# Antibody side chains at the surface of ribosomal protein bL25

The target was large ribosomal subunit protein bL25 from Enterobacterales.

Target sequence: MLTIHAKIKTKNGTKESRKLRIKNNIPAIIYGKNNIQISIILNYNDVTNMQSKNEYSEKPLKILIGKNEILVKIQKVQHHPFQKKLIHIDFIRI

Starting antibody Fv, numbered sequentially along each chain: VH: QVQLQQSGPELVRPGVSVKISCKGSGYDITEESTHWVKQSHAESLEWIGVISLENDKINYNQKFKDKATMTVDISSSTAYLELARLTSEDSAIYYCARLNPINLRFDYWGQGTLVTVSS VL: DIVMTQTPKFLLVSAGDKVTITCKASQSVYIYVTWYQQKPGQSPKLLIYYASTRYAGVPDRFTGSGYGTDFTFTISTVQAEDLAVYFCQQSDGKTFTFGGGTKVEIK

All structures and binding effects here were computed, and would need confirming by experiment.

## The third CDR loops and target I36

In round 1, the predicted affinity of the light-chain F96→W variant came out far behind that of the parent sequence (the best design so far, here the starting one). F96, in CDR-L3, had rested against target I36, and the variant could not be placed reliably on the target. Tryptophan's larger ring may have been hard to accommodate in this particular sequence.

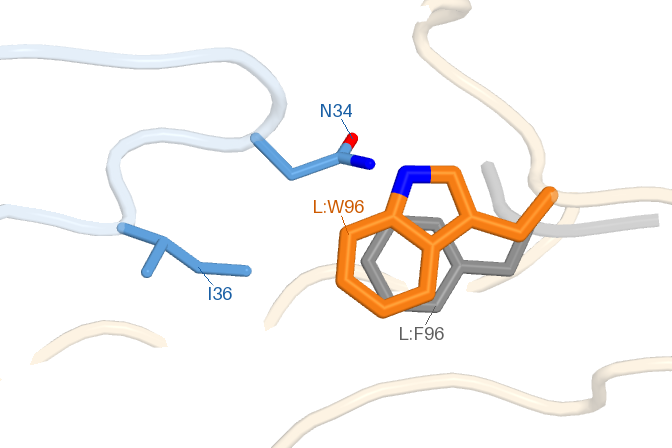
Light-chain F96→W beside target N34 and I36, with the old side chain gray, the new one orange and target residues blue. Throughout, dashed lines are the polar contacts of just the one model drawn; the text follows the consensus of the predictions, so the two can differ.

In round 2, heavy-chain I102→V + L104→F was expected to weaken binding greatly. In CDR-H3, I102 had nestled among target I8, I65, N68 and I70 and made a backbone hydrogen bond to target R93, while L104 lay against target I36 and R93. No dependable complex emerged. Valine may have underfilled one site, or phenylalanine crowded the other.

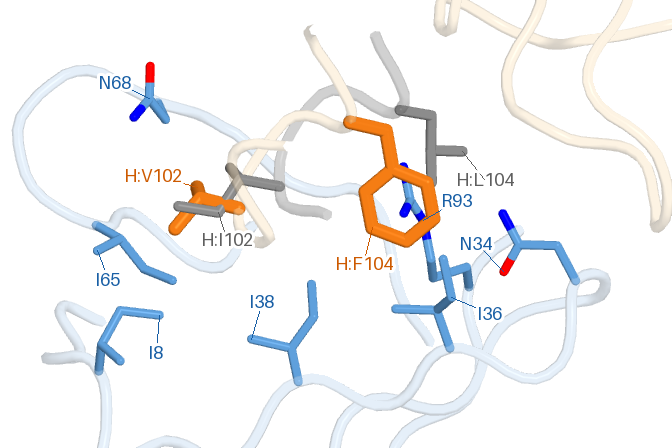
Heavy-chain I102→V + L104→F with target I8, I36, I38, I65, N68 and R93.

Round 3 changed the binder by heavy-chain L104→M, and a large predicted impairment followed. Leucine's contacts with target I36 and R93 gave way to an uncertain binding mode. Methionine is also hydrophobic but is unbranched and more flexible, which suggested that leucine's shape mattered.

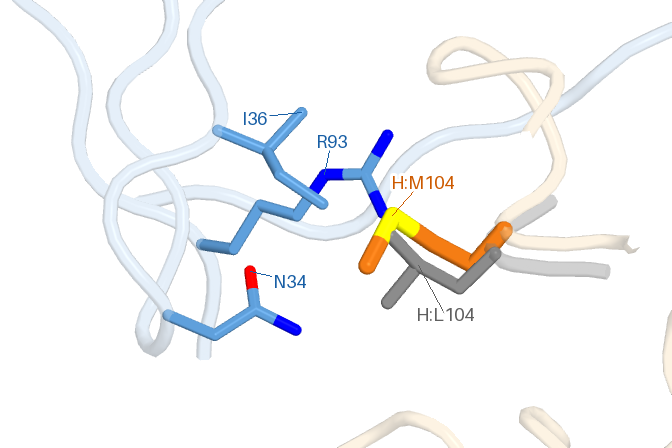
Heavy-chain L104→M with target N34, I36 and R93.

Round 4 brought heavy-chain L104→P + light-chain D92→F, modelled as much looser than the parent sequence. Proline shortened the side chain facing target I36 and R93 and restricted the backbone, while phenylalanine removed the charge behind a salt bridge to target K33. Either could have been responsible, and there was no trustworthy structure to consult.

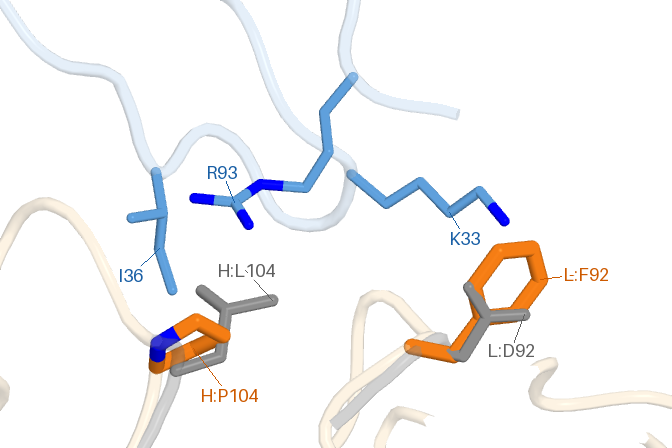
Heavy-chain L104→P + light-chain D92→F, overlaid on the parent sequence's pose, with target K33, I36 and R93.

In round 5, the computed affinity of heavy-chain P101→Y fell far behind the parent sequence. The proline had touched target I38 and made a backbone hydrogen bond to target R93. The variant found no convincing placement, perhaps because a large aromatic ring did not fit so close to the target's strands.

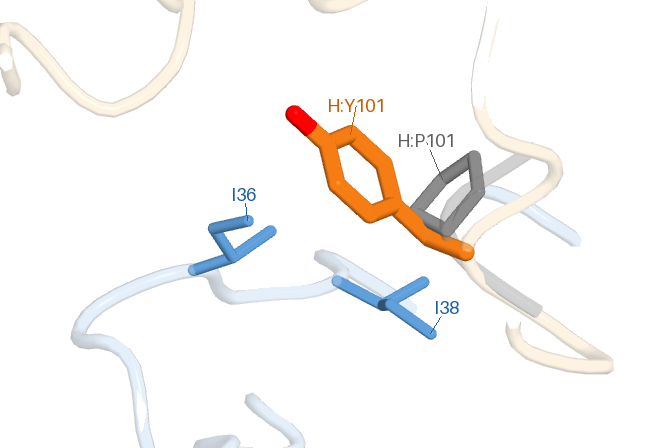
Heavy-chain P101→Y with target I36 and I38.

The prediction in round 6 was that heavy-chain L104→D weakened binding severely. Aspartate might have seemed a natural partner for target R93, but no well-defined complex supported that pairing. Leucine had also covered target I36, and putting a charge against that nonpolar side chain probably cost too much in lost hydration.

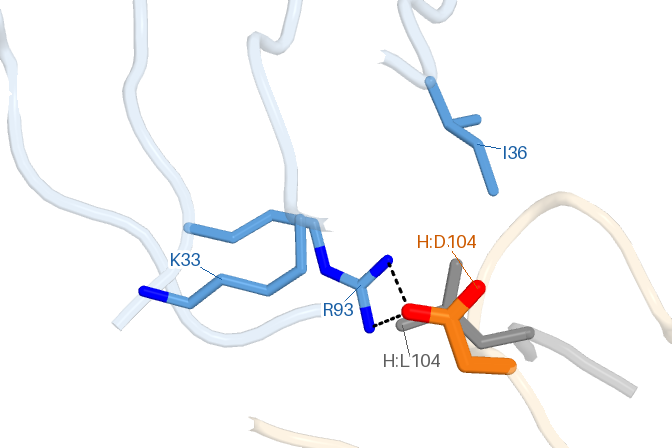
Heavy-chain L104→D with target K33, I36 and R93.

Round 7 altered the binder by light-chain G93→I + F96→K, and the computed result was impaired binding. Light-chain G93 had only grazed target N34, whereas F96 lay against target I36. The new contacts could not be established. Lost glycine flexibility and a charge beside a hydrophobic surface were both plausible causes.

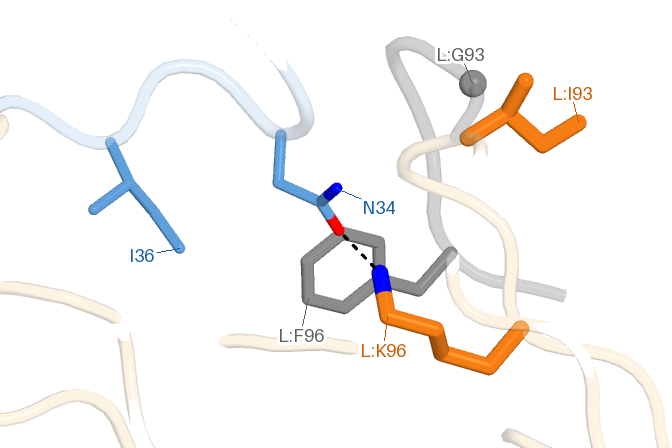
Light-chain G93→I + F96→K with target N34 and I36.

## Around target N34, I38 and N68

Round 8 brought light-chain K94→R, predicted to be about indistinguishable from the parent sequence, and it was not kept. Lysine had made a backbone hydrogen bond to target N34, while arginine only brushed target K33 and N34. The charge was conserved, and the hydrogen bond apparently counted for little.

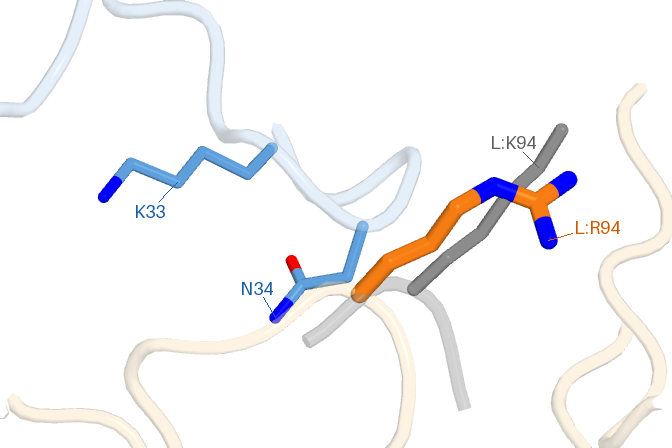
Light-chain K94→R with target K33 and N34.

In round 9, the modelled affinity of heavy-chain R105→L came out behind the parent sequence. The arginine had no persistent contact with the target, and the variant's placement was uncertain, so contacts did not explain the loss. This position may have helped to shape CDR-H3.

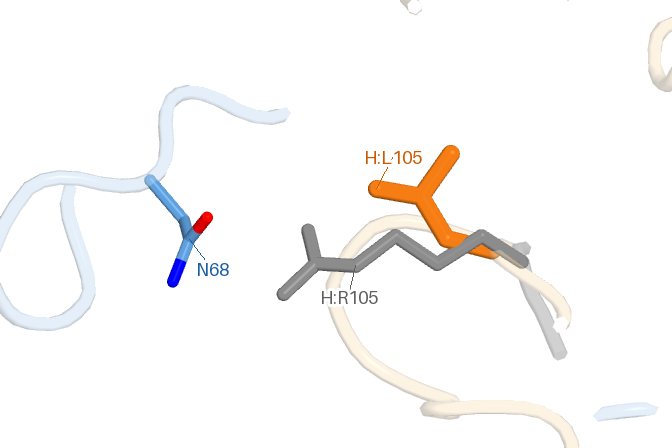
Heavy-chain R105→L with target N68.

In round 10, heavy-chain P101→A + light-chain T95→I was expected to strengthen binding, and the pair entered the parent sequence. Alanine preserved proline's contact with target I38 and its backbone hydrogen bond to target R93. Light-chain position 95 had no lasting target contact before or after. Elsewhere, heavy-chain E54 gained a hydrogen bond to target S39. A small adjustment of the loops may have helped, but neither replacement could be credited alone.

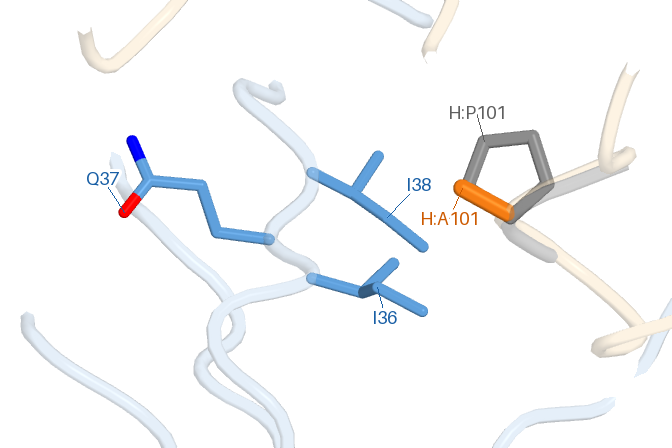
Heavy-chain P101→A with target I36, Q37 and I38.

## CDR-H2 and the light-chain loops

Round 11 changed the binder by heavy-chain K57→L, with essentially no net effect on predicted binding, so lysine stayed. Leucine kept the CDR-H2 contact with target N35 and also reached target I36. However, hydrogen bonds disappeared between heavy-chain E54 and target S39, heavy-chain N55 and the target N35 backbone, and the light-chain G93 backbone and target N34. The gains and losses seemed to cancel.

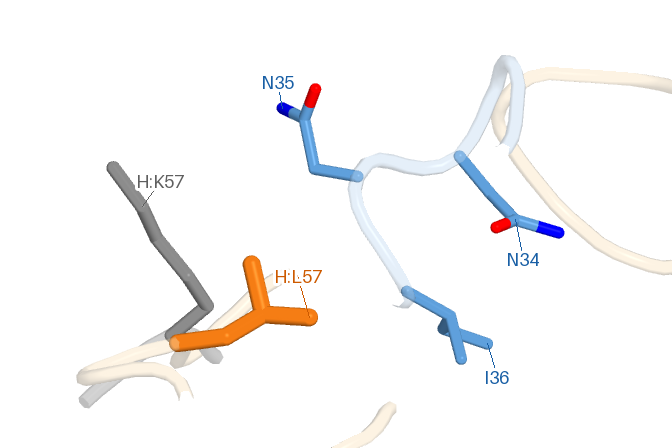
Heavy-chain K57→L with target N34, N35 and I36.

Round 12 brought heavy-chain N59→Y + light-chain Y32→V + Y50→F + D92→E, computed to bind far more loosely than the parent sequence. Heavy-chain N59 had only skimmed target N34 and N35. Light-chain Y32 had lain against target R93 and I94, hydrogen bonding to the latter's backbone. Light-chain Y50 had hydrogen bonded to target R93 and the E69 backbone, and light-chain D92 had formed the salt bridge with target K33. No reliable arrangement remained. Losing the tyrosine hydroxyls was a plausible cause, though not one tested separately.

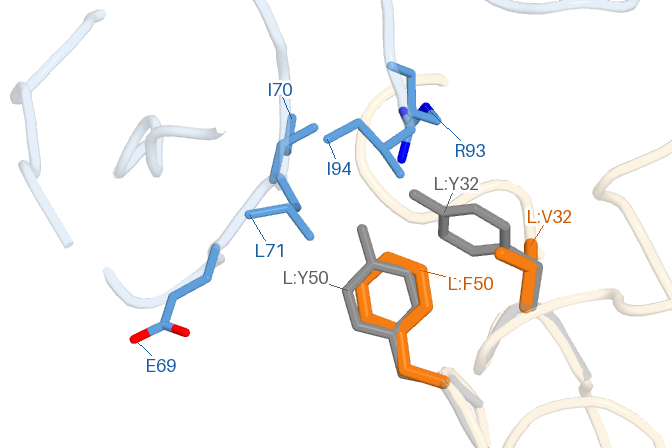
Light-chain Y32→V + Y50→F, overlaid on the parent sequence's pose, with target E69, I70, L71, R93 and I94.

In round 13, the predicted affinity of light-chain Y30→R + F96→W trailed the parent sequence by a wide margin. Y30, in CDR-L1, had leaned on target L71, and light-chain F96 on target N34 and I36. The variant's binding mode was unresolved. Its result echoed round 1, so the arginine's own effect was unclear.

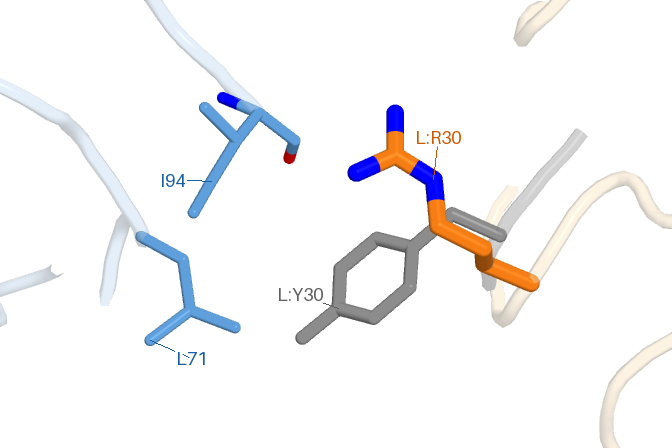
Light-chain Y30→R with target L71 and I94.

The estimate in round 14 was that light-chain I31→R strengthened binding, and it was carried forward. Isoleucine had made no consistent target contact, and arginine only just reached target L71. Light-chain Y30 shifted from target L71 to I94, while hydrogen bonds were lost from heavy-chain N103 to target N68 and from light-chain Y32 to the target I94 backbone. These contacts did not readily explain the gain.

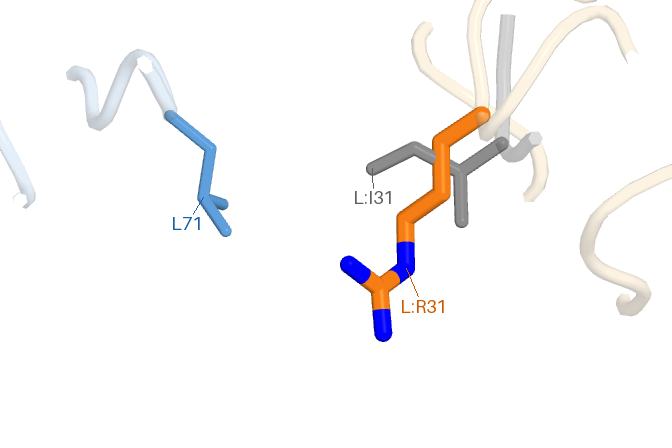
Light-chain I31→R with target L71.

Round 15 altered the binder by heavy-chain K57→L + R105→Y + light-chain Y30→R + F96→W. Enhanced binding was predicted, and all four joined the parent sequence. Heavy-chain L57 kept the contact with target N35, and heavy-chain Y105 newly grazed target N68. Light-chain W96 lay against target N34 and I36, as phenylalanine had. Light-chain R30 retained the contact with target I94 and added a hydrogen bond to the target R93 backbone, despite approaching the like charge of target K33.

Elsewhere, heavy-chain E31 and E54 settled against target T10, and E54 exchanged its hydrogen bond to target S39 for one to the target K11 backbone. The bonds from heavy-chain N55 and light-chain G93 were lost, as in round 11. No single replacement could take the credit. The light-chain pair had fared poorly in round 13, suggesting that its effect depended on the surrounding sequence.

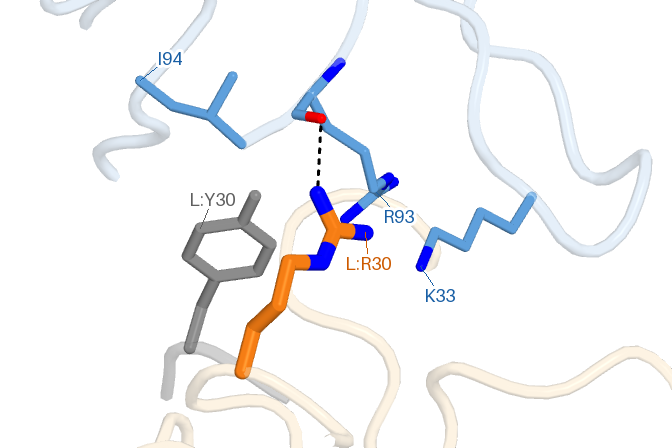
Light-chain Y30→R with target K33, R93 and I94.

## Beside target N68 and K33

Round 16 brought heavy-chain N100→G, modelled as far looser than the parent sequence. Asparagine had made only a glancing contact with target N68, yet the glycine variant had no clear placement. Glycine may have made CDR-H3 too flexible to present the neighbouring hydrophobic side chains well.

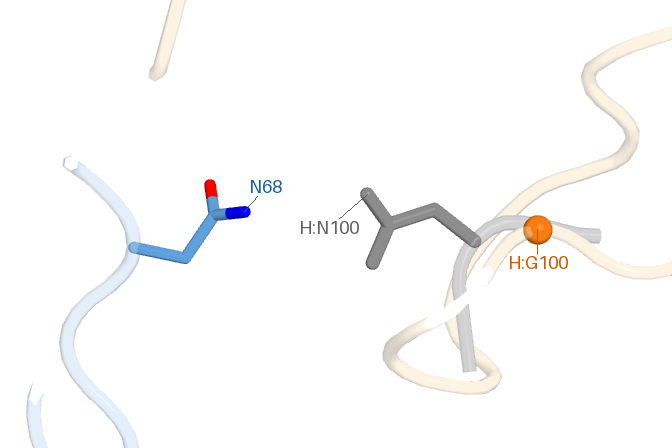
Heavy-chain N100→G with target N68.

In round 17, the computed affinity of light-chain R30→D came out behind the parent sequence, so arginine stayed. Aspartate turned the like-charge encounter with target K33 into a salt bridge, but gave up the hydrogen bond to the target R93 backbone and the contact with target I94. Heavy-chain E54 also lost touch with target T10. Reach apparently mattered more here than matching charges.

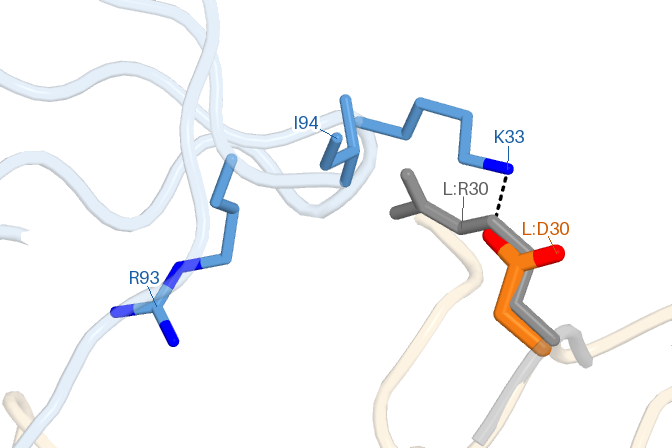
Light-chain R30→D with target K33, R93 and I94.

## The whole interface

The best design came from round 15 and carried heavy-chain K57→L + P101→A + R105→Y with light-chain Y30→R + I31→R + T95→I + F96→W. It was predicted to bind far better than the start, with moderate confidence in its modelled interface.

Final sequence: VH: QVQLQQSGPELVRPGVSVKISCKGSGYDITEESTHWVKQSHAESLEWIGVISLENDLINYNQKFKDKATMTVDISSSTAYLELARLTSEDSAIYYCARLNAINLYFDYWGQGTLVTVSS VL: DIVMTQTPKFLLVSAGDKVTITCKASQSVRRYVTWYQQKPGQSPKLLIYYASTRYAGVPDRFTGSGYGTDFTFTISTVQAEDLAVYFCQQSDGKIWTFGGGTKVEIK

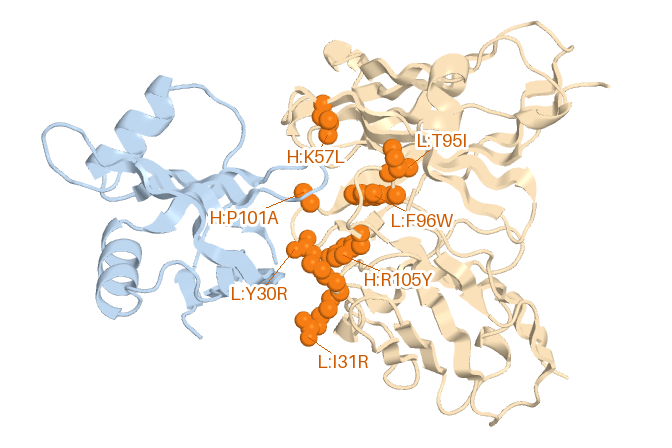
The final complex, with the target pale blue, the binder pale orange and side chains that differ from the start as orange spheres.

The predictions favored a branched, hydrophobic centre in CDR-H3: heavy-chain I102 among target I8, I38, I65 and I70, and heavy-chain L99 and L104 against target I36. They favored a small residue at heavy-chain 101, whose backbone bonded to target R93, and asparagine over glycine at heavy-chain 100.

Around that centre, the preferred design kept light-chain tyrosines at 32 and 50 for hydrogen bonding to the target's C-terminal end, and light-chain D92 opposite target K33. Arginine did better than aspartate at light-chain 30 and better than isoleucine at 31. Acidic heavy-chain E31, E54 and D56 lined the target's T10–K11 loop, with D56 forming a salt bridge to target K11.

The predictions argued against replacing heavy-chain L104, adding bulk at heavy-chain 101, placing charges against target I36, and trading packing and a hydrogen bond for a salt bridge at light-chain 30. Tryptophan at light-chain 96 was favored only as part of the final combination.